Student: The target is a DUF6950 domain-containing protein from Hyphomicrobiales, with this sequence: MRIKGWERELRLVVEKHIALPSAYGISDCYIIADDAVEAVTGKRMFTGARGYRTAAGAAKKLRKRGFLTVADAFAARFAEIPAMMAQRGDIGVIHQPNGDVTGGVFTGLGFFTRDGDRAVFLPCTDVARAFRVD

The starting antibody Fv is: VH: QVQLQQPGAELVKPGASVKLSCKASGYLSIIIDMNWVKQRPGQGLEWIGNVDLLFDEINYNEKFKNKATLTVDTSSSTAYMQLSSLTSDDSAFYYCVRFFDLETSYWGQGTLVTVSA VL: EIVMTQAAPSVPVTPGESVSISCRSSKSLLDAFGYNQLNWFLQRPGQSPQLLIYRASNLASGVPDRFSGSGSETAFTLRTSRVEAEDVGVYYCMQDVDDTYTFGSGTKLELK

Predicted starting complex, target first:
């Protein structure tokens, strides 16, 4: 269930990550989605999933929980929905051409995620899988 | 440079309209929302309204709902406020503001609108 | 809907004194996340307002630690210790718990 005032909290998440450079464990595709989940529901997705500082550390946190990608983590926590049915505050993933799976959150400006050094809003039609956050 | 840039002054005639601009730069150039605030000389601050692009909403203080029209051009990183049917009561400073970067806020320098026959 | 009241329109102070400025709201500013959504701004003469305190008690970036905020729900206080000349200006409280934002009427801090 979404907490009253989650919209303001999600705006603060977006403002925070726009101001930050890409950095594993600080502002990356998992942290953006997890911050969004906390804004919407009041709770992070998984206890102890943060605290990494590198791509290898991030991958280790996922594998320790039996996940290959962030999409697996999202699916373990939330119901998957058709991407076209996603609402602002729902999370999802984009499949990169190189096979990477990039997480983010749906907003009225687009799908908010990381692309290189920057936080960006991508077309929501680029989202491969979506998950209902409630 | 992370800032909101506004023209310094606008001189307008009663009954006319004016469109005030607010250009965001630095990381603010990705406009998430934009607020507008009125301040008559020597008086307090009044919130006019905002455009909230994350939720596709435009919210107005009821006092200004028939006076102000708020828009954002995301491609130019510029927010606009149009004031219509100007009277002397509209003579004031008008600020654009991004209130909610968690630990700070960004204010434009303000545009002084003077309504004079 | 929410009325913000700053009872004192001005407060004269001597440099080096401590001063408190009060703000009251007609409704509780406590949100469902447990935050008091009350902010304090300072407008120095000829300048745009500057955020001093957010969520009742958190110091904004770059603000000297002689400023502090306290209060909960409907009653809030901004305090500044060892007042300096640069602290002269008008202090506004602002609520942001609802879809609209409301400023208090302002309290002018004047050096004597």
């Amino acid at each position: 269930m979404r907490i009253k005032g989650w919209e303001r909290e999600l705006r603060l998440v977006v403002e925070k990550h726009i101001a930050l450079p890409s950095a594993y464990g600080i502002s990356d595709c998992y942290i953006i989605a997890d911050d969004a989940v906390e804004a919407v529901t009041g709770k992070r997705m998984f206890t102890g999933a943060r605290g990494y500082r590198t791509a290898a550390g991030a991958a280790k946190k996922l594998r320790k929980r039996g996940f290959l990608t962030v999409a697996d983590a999202f699916a373990a926590r939330f119901a998957e929905i058709p991407a076209m049915m996603a609402q602002r505050g729902d999370i999802g993933v984009i499949h990169q051409p190189n096979g990477d799976v990039t997480g983010g959150v749906f907003t009225g400006l687009g799908f908010f995620t990381r692309d290189g050094d920057r936080a960006v809003f991508l077309p929501c039609t680029d989202v491969a899988r979506a998950f209902r956050v409630d | 440079q992370v800032q909101l840039q506004q023209p310094g002054a606008e001189l307008v005639k009663p009954g006319a309209s004016v469109k005030l601009s607010c250009k965001a730069s630095g990381y603010l150039s990705i406009i998430i929302d934009m607020n507008w605030v009125k301040q008559r000389p020597g008086q307090g601050l009044e919130w006019i309204g905002n455009v909230d692009l994350l939720f596709d909403e435009i919210n107005y203080n009821e006092k200004f709902k028939n006076k102000a029209t708020l828009t954002v051009d995301t491609s130019s990183s510029t927010a606009y406020m149009q004031l219509s049917s100007l009277t002397s009561d509209d003579s004031a400073f008008y600020y654009c503001v991004r209130f909610f970067d968690l630990e700070t806020s960004y204010w434009g320098q303000g545009t002084l609108v003077t309504v004079s026959a | 809907e929410i009325v913000m009241t700053q009872a004192a329109p001005s407060v004269p102070v001597t440099p080096g004194e401590s001063v408190s400025i009060s703000c009251r709201s007609s409704k509780s500013l406590l949100d469902a996340f447990g935050y008091n959504q009350l902010n304090w701004f300072l407008q120095r003469p000829g300048q745009s307002p500057q955020l001093l305190i957010y969520r009742a008690s958190n110091l904004a970036s770059g603000v000297p630690d002689r400023f502090s905020g306290s209060g909960s729900e409907t009653a809030f206080t901004l305090r500044t210790s060892r007042v300096e000349a640069e602290d002269v200006g008008v202090y506004y409280c602002m609520q942001d718990v609802d879809d609209t934002y409301t400023f208090g009427s302002g309290t002018k801090l004047e050096l004597k």

Tutor: All structures and binding effects here are model predictions, so experiments might show something different.

Student: Numbering each chain sequentially, what does heavy Leu53Asn do?

Tutor: Leu53, in CDR-H2, rests against target Leu109. The substitution is predicted to be severely damaging, leaving no reliable binding pose. A polar amide probably makes a poor partner for leucine.

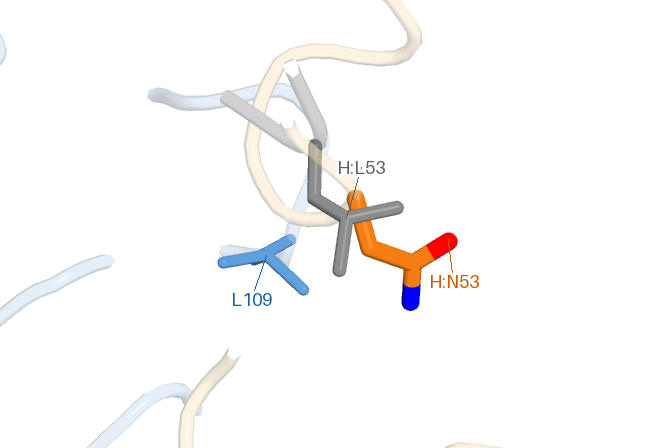
Heavy Leu53Asn is overlaid on the earlier pose near target Leu109, with the old side chain gray, the new orange and target residues blue. The close-ups each come from a single predicted structure, whose polar contacts are dashed; only those that persist from model to model count as bonds in the text.

Student: What about heavy Phe99Glu, in CDR-H3?

Tutor: Phe99 has no consistent target contact. The variant is predicted to bind worse, although Glu99 gains a salt bridge and a backbone hydrogen bond with target Arg11. Heavy Ile30 loses target Ile18, but the contacts don't clearly explain the decline.

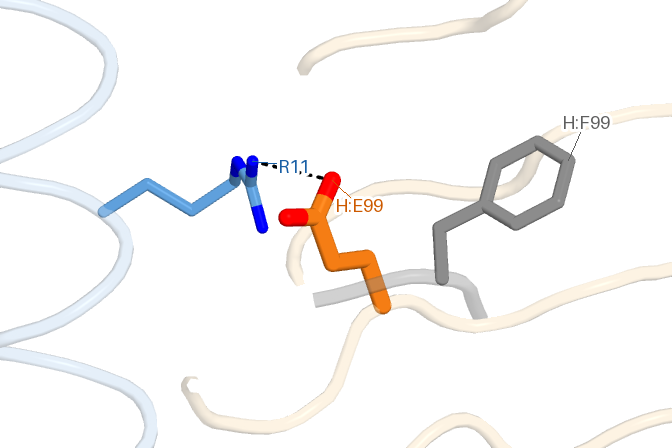
Heavy Phe99Glu is shown with target Arg11.

Student: And light Tyr35Lys?

Tutor: Tyr35, in CDR-L1, only grazes target Glu9. Lysine is predicted to be tolerated, with about the same binding. It finds no lasting partner, and the reference stays unchanged.

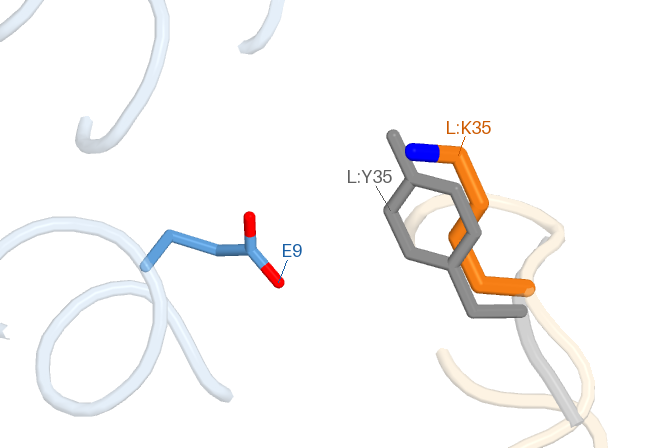
Light Tyr35Lys appears with target Glu9.

Student: How does light Phe33Ser fare?

Tutor: This CDR-L1 ring lies against target Ile3, Gly5, Trp6, Glu9 and Ala39. Serine is predicted to weaken binding drastically, and no convincing pose remains. It is probably too small to cover that patch.

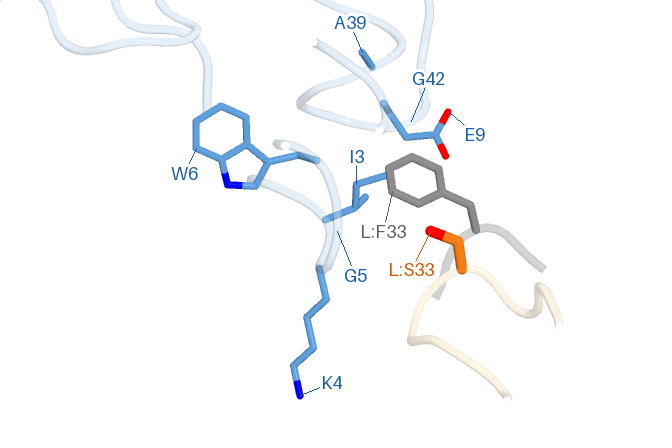
Light Phe33Ser is shown among target Ile3, Gly5, Trp6, Glu9 and Ala39.

Student: What happens with heavy Phe55Ala?

Tutor: Phe55, in CDR-H2, contacts target Trp6, Glu7, Leu10 and Arg88. Alanine is predicted to be damaging. It merely brushes Arg88, which also loses its hydrogen bond with heavy Leu54 and its salt bridge with heavy Asp56. The ring may both fill this site and steady its neighbors.

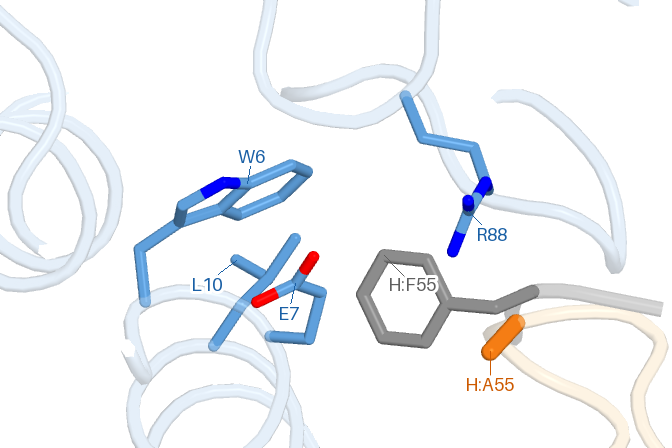
Heavy Phe55Ala appears with target Trp6, Glu7, Leu10 and Arg88.

Student: What does heavy Leu53Tyr give?

Tutor: It replaces the leucine that meets target Leu109, and is predicted to bind far worse. No pose is dependable, perhaps because a bulky ring with a polar tip fits badly here.

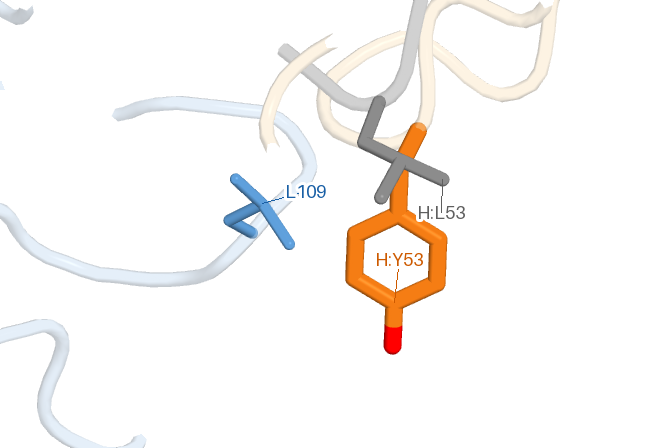
Heavy Leu53Tyr is overlaid on the earlier pose near target Leu109.

Student: And light Asp31Gln, in CDR-L1?

Tutor: Asp31 forms a salt bridge with target Arg8, while lying near the like-charged target Glu9. Glutamine is predicted to be highly damaging, with no credible pose. Pairing with Arg8 seems to matter more than relieving the repulsion.

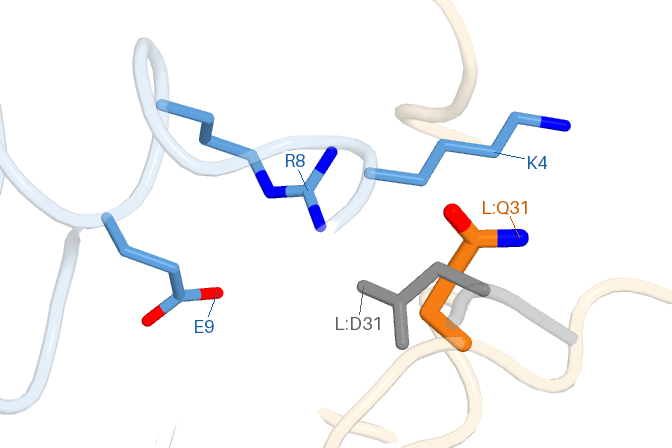
Light Asp31Gln is shown with target Lys4, Arg8 and Glu9.

Student: How about heavy Leu53Val?

Tutor: Again the original partner is target Leu109. Valine is predicted to weaken binding, though less than asparagine or tyrosine. It keeps the contact, so nonpolar character appears to help, while leucine's extra reach probably fits better.

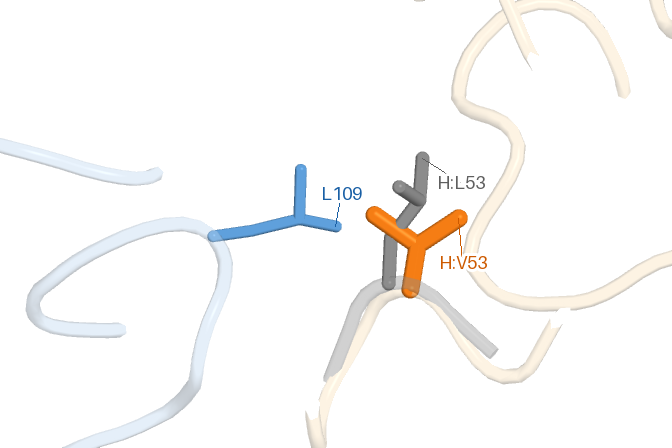
Heavy Leu53Val appears beside target Leu109.

Student: What comes of light Phe33Tyr?

Tutor: Phe33 covers target Ile3, Gly5, Trp6, Glu9 and Ala39. Tyrosine is predicted to strengthen binding, and this becomes the reference. It keeps Ile3, Glu9 and Ala39 and hydrogen-bonds to the Ala39 backbone. Unlike serine, it offers a hydroxyl while preserving the ring, which likely explains the gain.

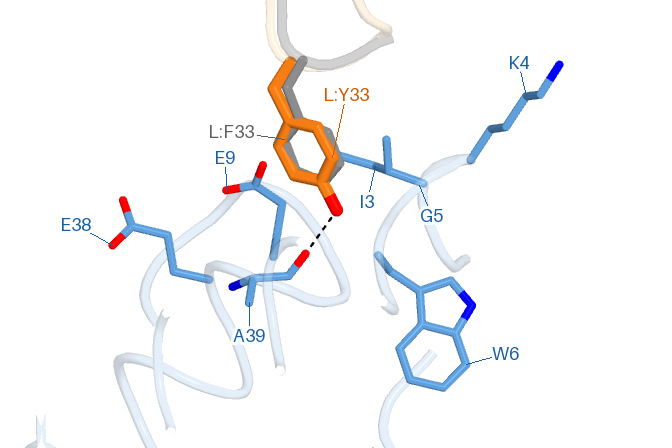
Light Phe33Tyr is shown among target Ile3, Gly5, Trp6, Glu9 and Ala39.

Student: On that reference, what does heavy Arg98Tyr do?

Tutor: Arg98, in CDR-H3, lies against target Glu15 and forms a salt bridge with it. The variant is predicted to bind worse. Tyrosine hardly reaches Glu15, and heavy Ile32 loses target Val14, Glu15 and Phe121. The charge pair may hold that neighboring packing in place.

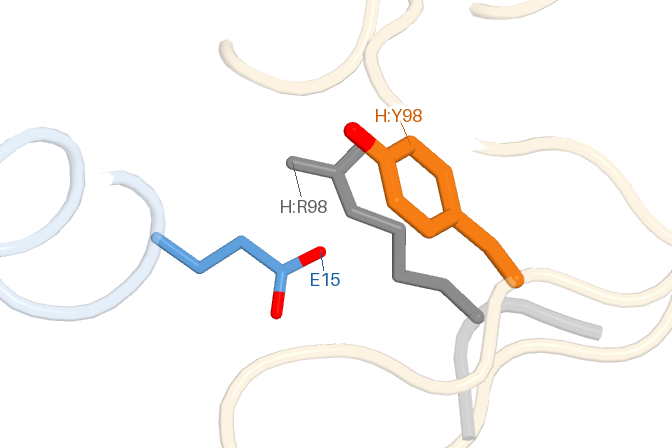
Heavy Arg98Tyr appears with target Glu15.

Student: And heavy Glu57Lys?

Tutor: Glu57, in CDR-H2, has no regular partner on the target. Lysine is predicted to be advantageous, so it joins light Tyr33 in the reference. It forms a salt bridge with target Glu7, and Tyr33 regains target Gly5. Reversing the charge apparently lets an idle position use a nearby acid.

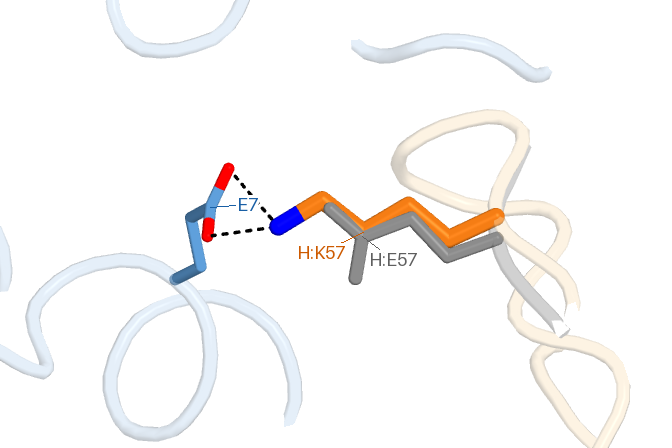
Heavy Glu57Lys is shown with target Glu7.

Student: What does heavy Phe99Glu do in this background?

Tutor: Phe99 still lacks a steady target contact, and glutamate is again predicted to be damaging. It pairs with target Arg11 but also presses against the acidic target Glu15, while light Tyr33 loses target Trp6. Repulsion, or losing the ring's support within the antibody, could outweigh the salt bridge.

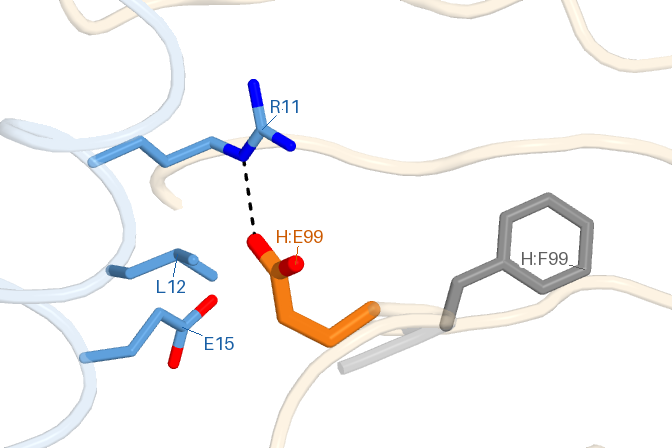
Heavy Phe99Glu appears with target Arg11, Leu12 and Glu15.

Student: How does light Val97Tyr turn out?

Tutor: Val97, in CDR-L3, has a backbone hydrogen bond with target Arg8. Tyrosine is predicted to be tolerated, with no real change, so valine stays. The bond persists, as one might expect when it doesn't depend on the side chain.

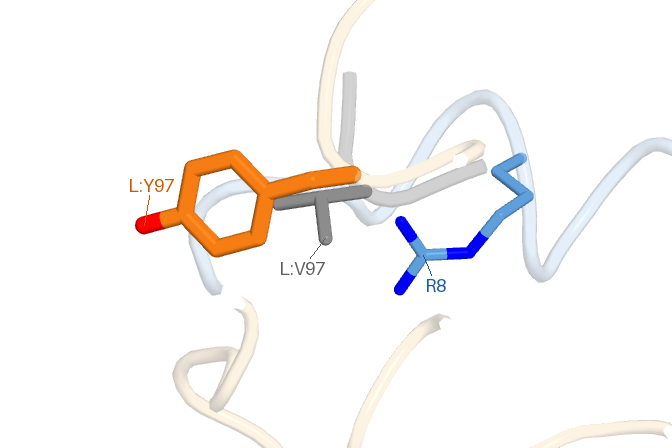
Light Val97Tyr is shown with target Arg8.

Student: What about heavy Leu54Arg?

Tutor: Leu54, in CDR-H2, nestles among target Arg11, Val14, Thr107 and Phe121, and its backbone hydrogen-bonds to that of target Gly108. Arginine is predicted to weaken binding sharply, leaving no trustworthy pose. A long cation probably suits neither the nonpolar surroundings nor the adjacent Arg11.

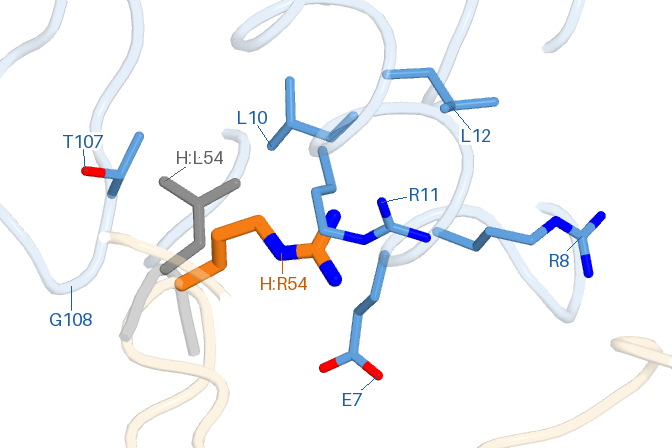
Heavy Leu54Arg is overlaid on the earlier pose near target Leu10, Arg11, Thr107 and Gly108.

Student: And light Gln37Glu?

Tutor: Gln37, in CDR-L1, leans on target Arg8. The variant is predicted to bind worse. Glu37 forms a salt bridge with Arg8 but sits near target Glu9, and light Tyr33 loses target Gly5 and Trp6. Repulsion and disturbed packing may cost more than the new pair provides.

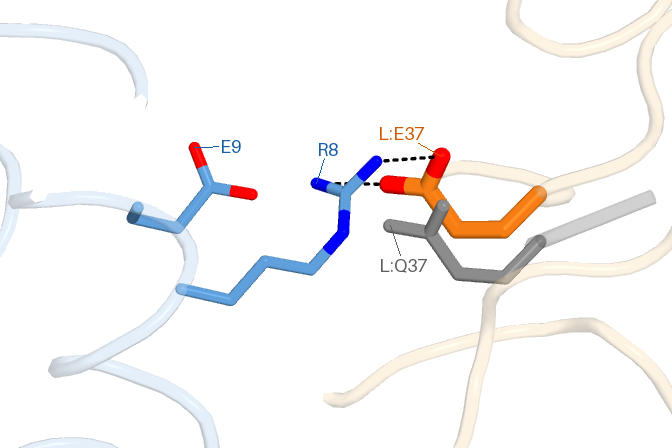
Light Gln37Glu appears with target Arg8 and Glu9.

Student: What is the effect of heavy Phe55Met?

Tutor: The ring touches target Trp6, Glu7, Leu10 and Arg88. Methionine is predicted to be damaging, despite keeping those partners. Heavy Asp52 gains a salt bridge with target Arg11, but heavy Lys57 loses target Glu7 and light Tyr33 loses target Trp6. Taken with alanine, this suggests that the rigid, flat ring matters.

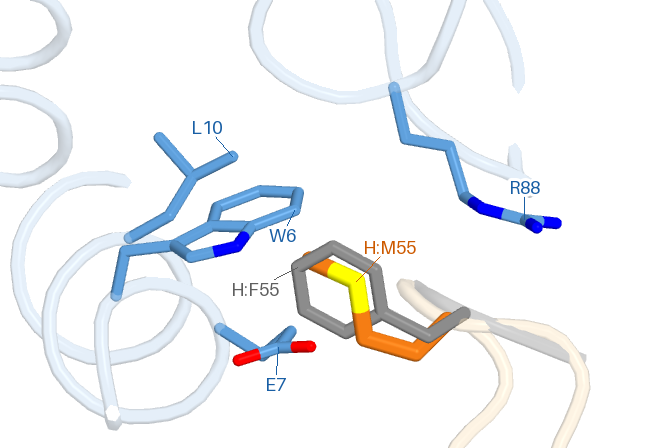
Heavy Phe55Met is shown with target Trp6, Glu7, Leu10 and Arg88.

Student: Which design is best overall?

Tutor: The one with light Phe33Tyr + heavy Glu57Lys. It is predicted to bind far better than the start, with a confidently modelled interface.

Its sequence is: VH: QVQLQQPGAELVKPGASVKLSCKASGYLSIIIDMNWVKQRPGQGLEWIGNVDLLFDKINYNEKFKNKATLTVDTSSSTAYMQLSSLTSDDSAFYYCVRFFDLETSYWGQGTLVTVSA VL: EIVMTQAAPSVPVTPGESVSISCRSSKSLLDAYGYNQLNWFLQRPGQSPQLLIYRASNLASGVPDRFSGSGSETAFTLRTSRVEAEDVGVYYCMQDVDDTYTFGSGTKLELK

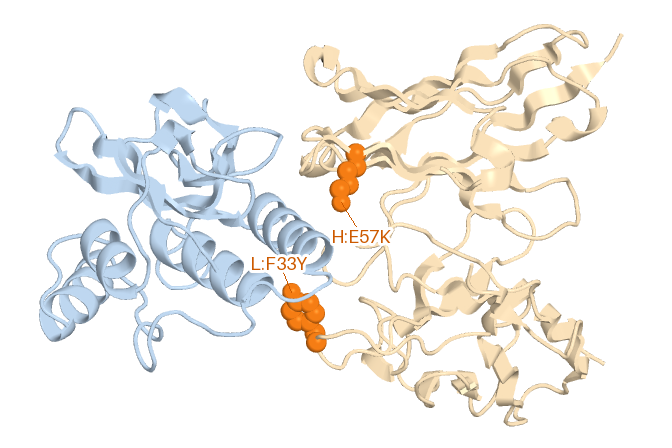
The final complex has the target in pale blue, the binder in pale orange and the substituted side chains as orange spheres.

Student: So what does this target want from a binder?

Tutor: The predictions favor close-fitting nonpolar side chains in CDR-H2: Leu53 against target Leu109, Leu54 by target Val14 and Phe121, and Phe55 by target Trp6 and Leu10. Heavy Ile30 and Ile32 also cover target Ile18 and Phe121, though neither is varied here. Light position 33 does best with tyrosine, which in the final model hydrogen-bonds to the backbone of target Trp6 and Ala39.

They also favor complementary charges: light Asp31 with target Arg8, heavy Arg98 with target Glu15, and heavy Lys57 with target Glu7. Light positions 35 and 97 look more permissive.

They argue against shrinking either key ring, swapping heavy Phe55 for a flexible chain, changing the size or polarity of heavy Leu53, or charging heavy position 54. They also disfavor glutamate at heavy 99 or light 37, where the target arginine on offer has an acidic neighbor.